The surface this binder covered on the 23S rRNA-specific endonuclease VapC20 was made of helices and neighboring loops, with leucines and phenylalanines lying among arginines and other polar residues. All structures and binding effects described here were computed, and only experiments could confirm them.

Target sequence: MNTKRLLLDTVFIQALLNRRDQYHFQSRAAFPMVREALEVWVTQAVLTEVGNALSGIDRSAAVQFIEQCYQTVNVRVVSVDRALLMRALRLYGSRQDKTWGLTDCISFAVMQEQGLLEALTADEHFVQAGYRALLLNP

Starting minibinder, 66 residues: NGGGGDDAERERIRQRAVAILSPLLEEAERNLSEALARDLPREVQSAAFRVELEVSFALTQAMHAR

Structure prediction before any mutation:
Amino acid sequence: MNTKRLLLDTVFIQALLNRRDQYHFQSRAAFPMVREALEVWVTQAVLTEVGNALSGIDRSAAVQFIEQCYQTVNVRVVSVDRALLMRALRLYGSRQDKTWGLTDCISFAVMQEQGLLEALTADEHFVQAGYRALLLNP
Amino acid sequence: NGGGGDDAERERIRQRAVAILSPLLEEAERNLSEALARDLPREVQSAAFRVELEVSFALTQAMHAR
Repeated sequence: MNTKRLLLDTVFIQALLNRRDQYHFQSRAAFPMVREALEVWVTQAVLTEVGNALSGIDRSAAVQFIEQCYQTVNVRVVSVDRALLMRALRLYGSRQDKTWGLTDCISFAVMQEQGLLEALTADEHFVQAGYRALLLNP
Repeated sequence: NGGGGDDAERERIRQRAVAILSPLLEEAERNLSEALARDLPREVQSAAFRVELEVSFALTQAMHAR
């Protein structure tokens, strides 16, 4: 067991649950990091996107993954309440120079509030926001 | 006090769970890899994947049990 505190992004989870994703094997290889981490954070916005993305691919895997996030002791599912959404919207609206999606901004707001520095993702937006993207640079 | 004995018992149970689940995860990983390599029907691949996912999360829970 280690002391890492990680955030899970949509890119990682979609790759994990879709056997035809170009990052599927890399995501499976990275899943031990989720098992070993002290804390694994994921937002309901990310889980919702995963559910949508897997609708035509593997609905059962999406249901299973989402339910397990709520049942696994080192996993913290963050509800997107009004306060969190408003913080994310301020970031989203203030960065007219970026193409960051609102779901990314919700994740950035959680990472800032909780002091998280690393995310399981291949999304360059996390690097642009000042975080380490573990699938880009392990 | 009794707290020390309870902690030792919980740790023993946790270690046994990990010892049981680790080889099950390895088997599940092999079964999925085989299903993919042999291009078995999609339902078989999906079932193998869901088993691997279930065992993987069960191992995670056992590793963090307190």

The binder's second helix made most of the contacts, running from target R20 and D58, past F31 and R35, to the loop around V73. Its first helix leaned on target R19, F25 and R28. Each trial began from the best design so far.

Trial 1, L59→R, gave much lower predicted affinity. The leucine, in helix 2, had rested against target R35, and the variant could not be placed reliably. Putting one positive side chain beside another probably caused repulsion.

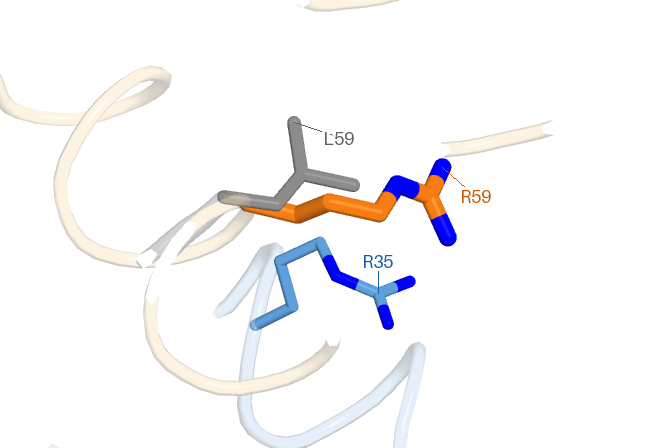
L59→R beside target R35, with the old side chain in gray, the new one in orange and target residues in blue. Here and below, any dashes link polar atoms that lie close in one sampled model; the description keeps to bonds found in a majority of the models.

In trial 2, R50→N left predicted affinity about the same and was not kept. This helix 2 arginine had lain against target S60 and Q64, with a backbone hydrogen bond to Q64. Asparagine only grazed that area, suggesting that the long side chain added little overall.

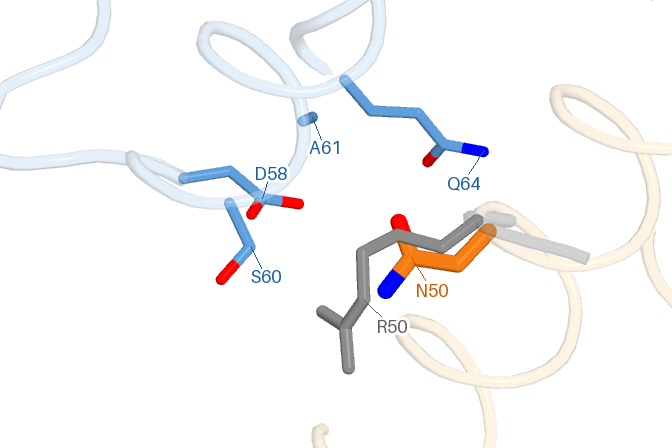
R50→N with target D58, S60, A61 and Q64.

L25→H, in trial 3, made no real difference to the prediction and was dropped. Either residue at this helix 1 position hardly reached target R35. Elsewhere, target R28 switched its salt bridge from binder E52 to E29, and binder S46 gained a hydrogen bond to target R19.

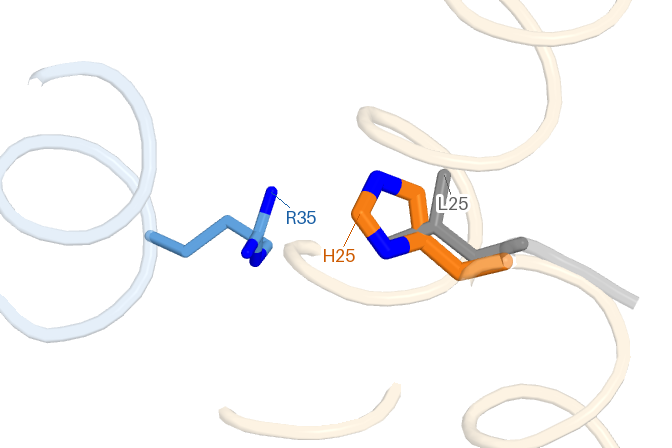
L25→H near target R35.

The predicted effect of T60→D in trial 4 was strongly negative. Threonine had nestled against target R35 and T72 late in helix 2, and no dependable binding arrangement emerged with aspartate. Despite the nearby arginine, stripping water from a carboxylate there may have cost too much.

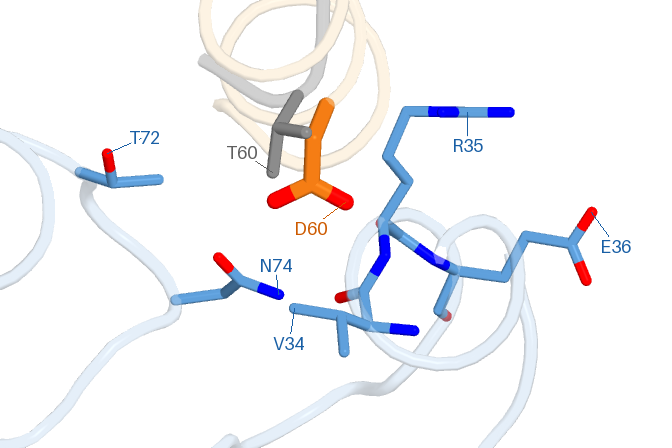
T60→D laid onto the earlier design's pose, with target R35, E36 and T72.

Trial 5, S56→V, was disfavored by the calculation. The serine, in helix 2, had touched target F31 and hydrogen-bonded to R35. Valine lacks the hydroxyl and adds branched bulk, either of which could have mattered, though the variant's placement was too uncertain to tell.

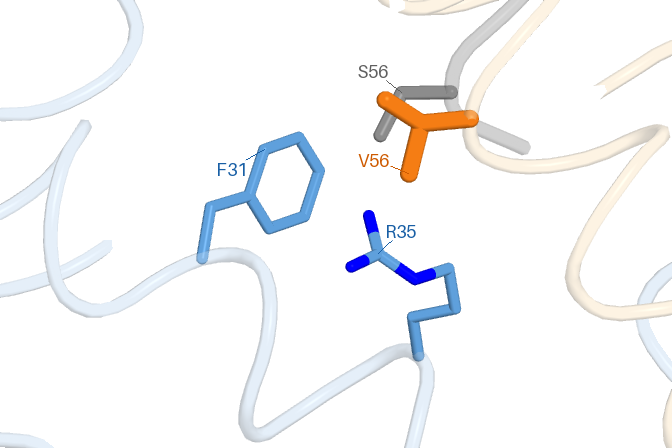
S56→V with target F31 and R35.

With S33→D/E54→S in trial 6, predicted affinity was much higher, and this became the best design so far. In helix 1, serine had only skimmed target R28, whereas aspartate formed a salt bridge with it. Position 54 in helix 2 stayed in marginal contact with target Q64, and binder R50 gained packing against target A61. The salt bridge was the most visible explanation, but neither replacement was tried alone.

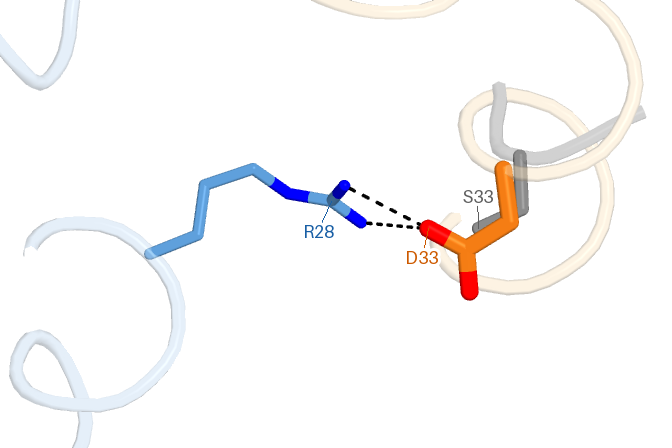
S33→D beside target R28.

Trial 7, Q61→N, had a positive predicted effect and was carried forward. Near the end of helix 2, glutamine had touched target V73 and hydrogen-bonded to its backbone. Asparagine bonded to the backbones of both Q71 and V73 and rested on T72, so the shorter amide seemed to fit this target loop better.

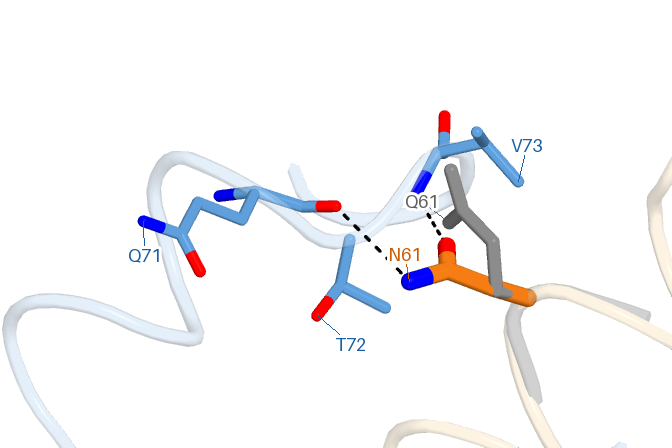
Q61→N with target Q71, T72 and V73.

L53→A/L59→R made the trial 8 variant far less likely to bind, by the model, with no trustworthy placement. Binder L53 had covered target Q64 and F65, and alanine would offer much less nonpolar surface. However, the arginine beside target R35 had already been disfavored alone, so the cost of alanine remained unknown.

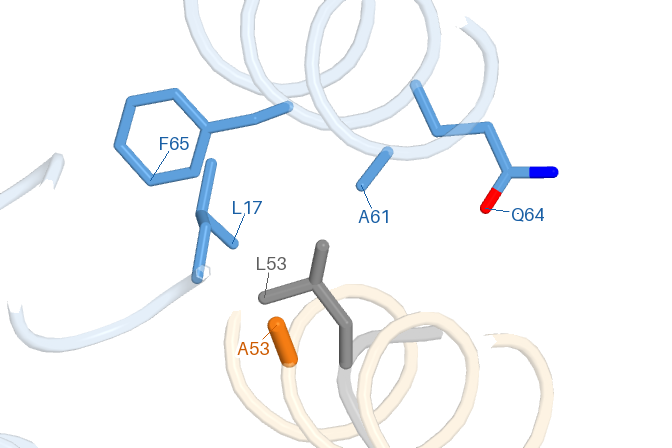
L53→A with target L17, A61, Q64 and F65.

Trial 9 combined Q45→E/R50→T, and predicted affinity fell sharply. In helix 2, Q45 had packed against and hydrogen-bonded to target R19, while R50 lay across target S60, A61 and Q64. Glutamate might have been expected to suit an arginine, and threonine is a poor helix former, but without a reliable complex the cause stayed unresolved.

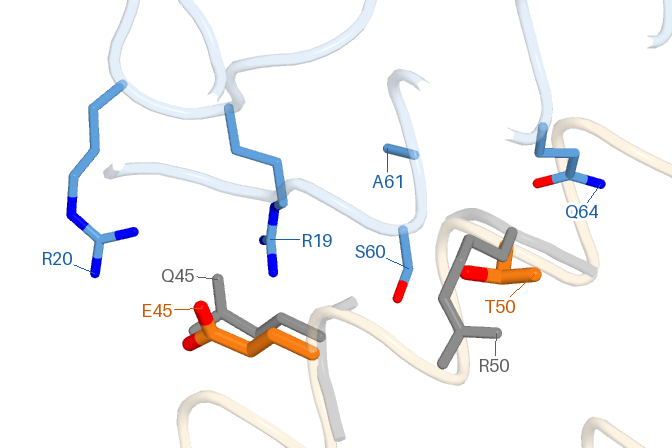
Q45→E/R50→T with target R19, R20, S60, A61 and Q64.

F49→L, in trial 10, was favored by the calculation and joined the best design so far. The helix 2 phenylalanine had contacted target L16, L17 and A61, of which leucine kept only L17. Binder L53 shifted from target Q64 and F65 onto L16 and L17, and binder E29 gained a backbone hydrogen bond to target R28. The smaller side chain may have let the helix settle more comfortably on the nonpolar patch.

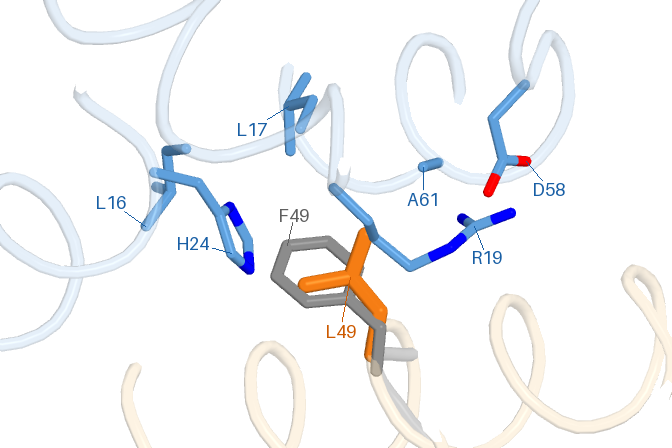
F49→L with target L16, L17 and A61.

For L49→K/L59→Q in trial 11, predicted affinity was far lower. The two leucines had met target L17 and R35 respectively, and the variant found no convincing position. Both replacements put polar groups where nonpolar packing had been, a plausible cost that could not be divided between them.

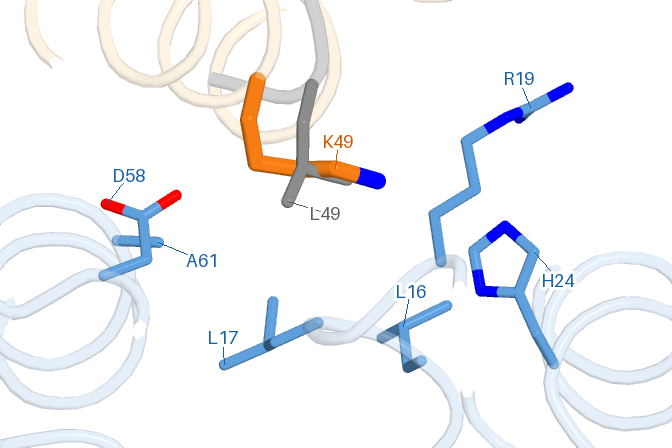
L49→K with target L16, L17, R19 and D58.

Trial 12, T60→W, was strongly disfavored by the calculation. Tryptophan kept threonine's contacts with target R35 and T72, added F31, V34 and V75, and hydrogen-bonded to N74. Contacts shifted along the helix too: binder R50 gained a salt bridge to target D58, but binder S46 lost its bond to D58 and binder L53 left target L16. The bulky ring perhaps disturbed the wider fit, outweighing its local gains.

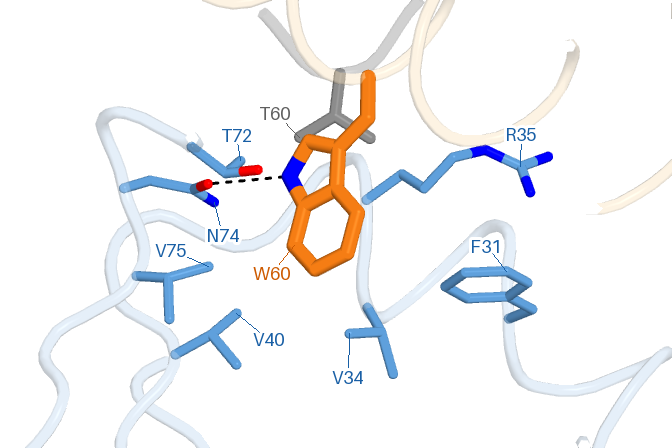
T60→W among target F31, V34, R35, T72, N74 and V75.

In trial 13, L49→Y had a large negative predicted effect. Where leucine had touched target L17, tyrosine also reached L16 and hydrogen-bonded to its backbone. Binder L53 moved off those target leucines and back to Q64, and binder E29 lost its bond to target R28. This undid much of the trial 10 rearrangement, suggesting that an aromatic ring crowded the site, with the hydroxyl perhaps adding a burial cost.

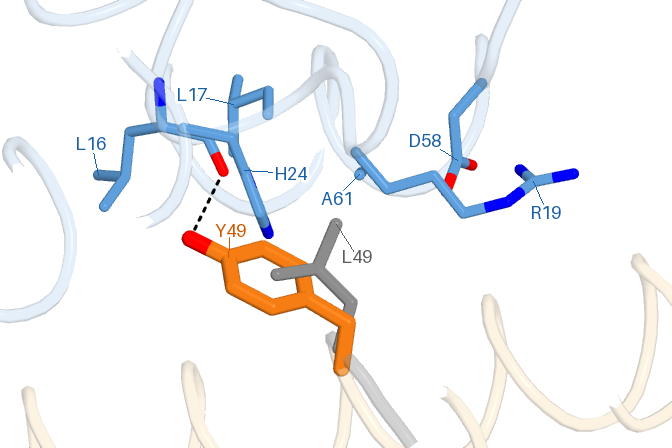
L49→Y with target L16, L17, R19 and H24.

D33→L lowered predicted affinity in trial 14. Leucine packed against target F25 and R28 but gave up the salt bridge to R28. This single replacement supported the idea that charge pairing had contributed in trial 6.

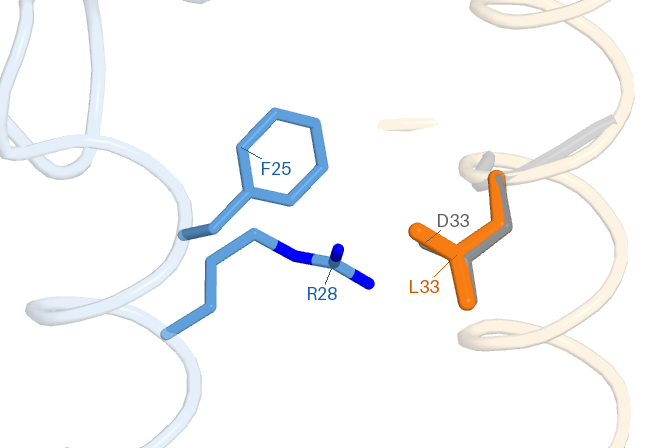
D33→L with target F25 and R28.

Trial 15, S54→T, was essentially neutral in the calculation, so serine stayed. Serine had scarcely met target Q64 and Q68, while threonine hydrogen-bonded to Q64. Such a bond may gain little when it merely replaces one to water.

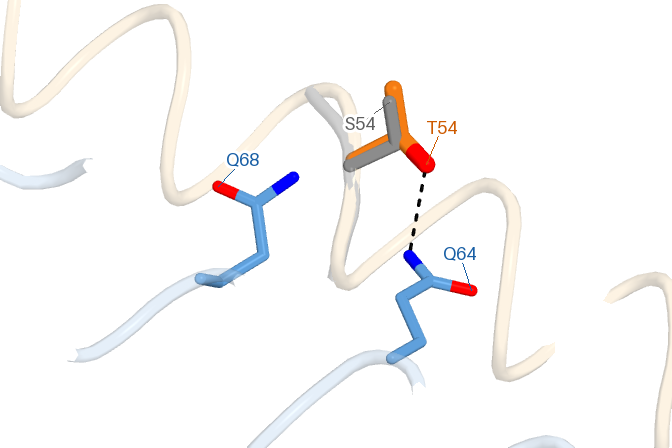
S54→T near target Q64 and Q68.

After L32→R/S56→P in trial 16, the design was much less likely to bind, by the model, and its position was uncertain. Arginine put a positive charge where the helix 1 leucine had leaned on target R28. Proline removed the hydroxyl that bonded to target R35 and probably distorted helix 2. Either could have been enough.

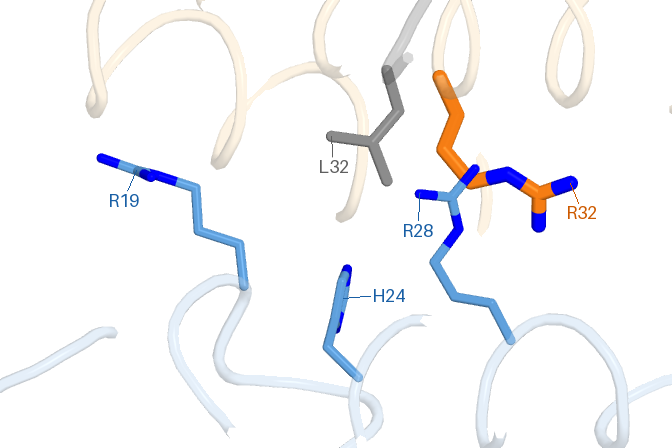
L32→R with target R19, H24 and R28.

Trial 17, E29→K/L32→P, brought a steep drop in predicted affinity. Both original residues had engaged target R28, E29 through a backbone hydrogen bond and L32 through packing. No credible complex emerged, and repulsion from lysine could not be separated from disruption of helix 1 by proline.

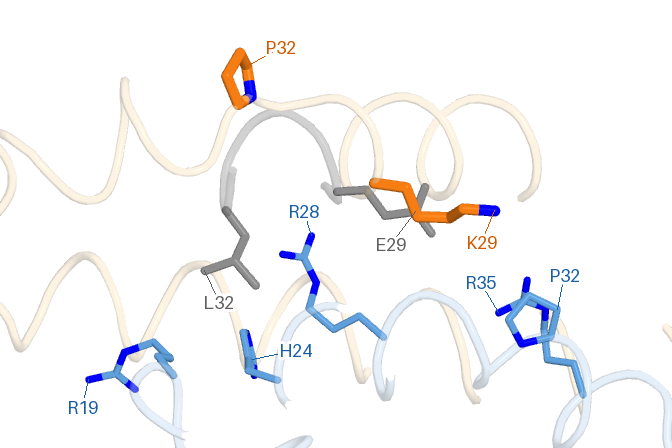
E29→K/L32→P laid onto the earlier design's pose, with target R19, H24, R28 and R35.

With R42→M in trial 18, predicted affinity hardly moved, and the replacement was not kept. The arginine, early in helix 2, had sat close to the like charge of target R19. Methionine brushed target R19 and I57, and binder L49 gained contact with R19, so the apparent repulsion had probably cost little.

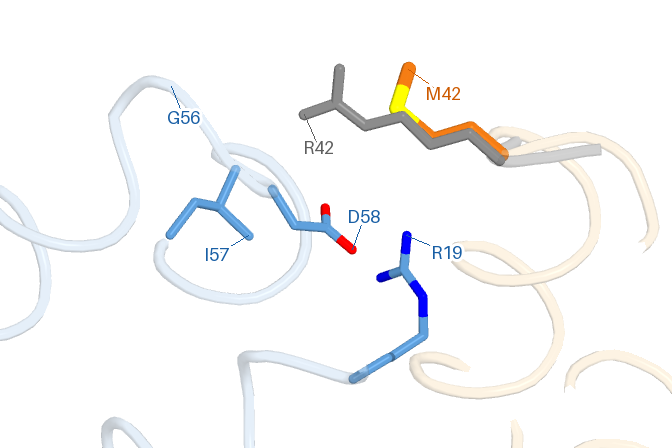
R42→M with target R19, G56, I57 and D58.

The best design overall came from trial 10 and carried S33→D/F49→L/E54→S/Q61→N. Its predicted affinity was much higher than that of the start, and its interface was modelled with confidence.

Final sequence: NGGGGDDAERERIRQRAVAILSPLLEEAERNLDEALARDLPREVQSAALRVELSVSFALTNAMHAR

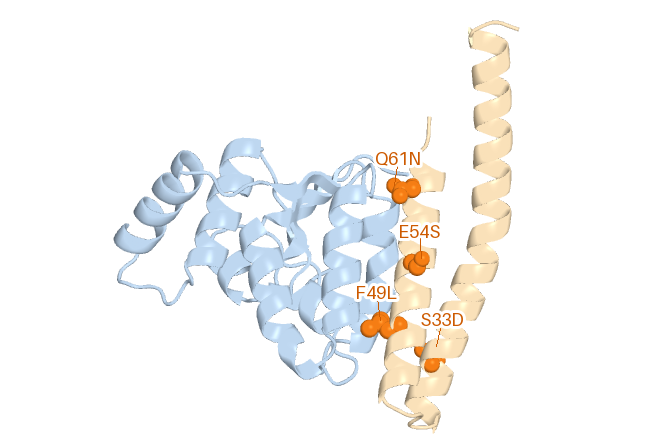
The whole final complex, with the target in pale blue, the binder in pale orange and side chains that differ from the start as orange spheres.

Against this target, the predictions favored moderately sized nonpolar side chains and short, well-placed polar ones. On the binder, that meant leucine at 49 on target L17, leucine at 59 along target R35, aspartate at 33 paired with target R28, and asparagine at 61 against the target's loop backbone. Small hydroxyl-bearing residues suited binder positions 56 and 60 beside target R35. Binder L32 and L53 also supplied packing but were changed only in pairs, while F57 and H64 made broad contacts and went untested. Binder positions 25, 42, 50 and 54 tolerated the single replacements tried.

The calculations disfavored aromatic rings at binder position 49, valine at 56, arginine at 59, and negative charge or great bulk at 60, along with both variants that put proline in a helix. Extra local contacts did not by themselves raise predicted affinity, and the fit along the whole helix appeared to matter more.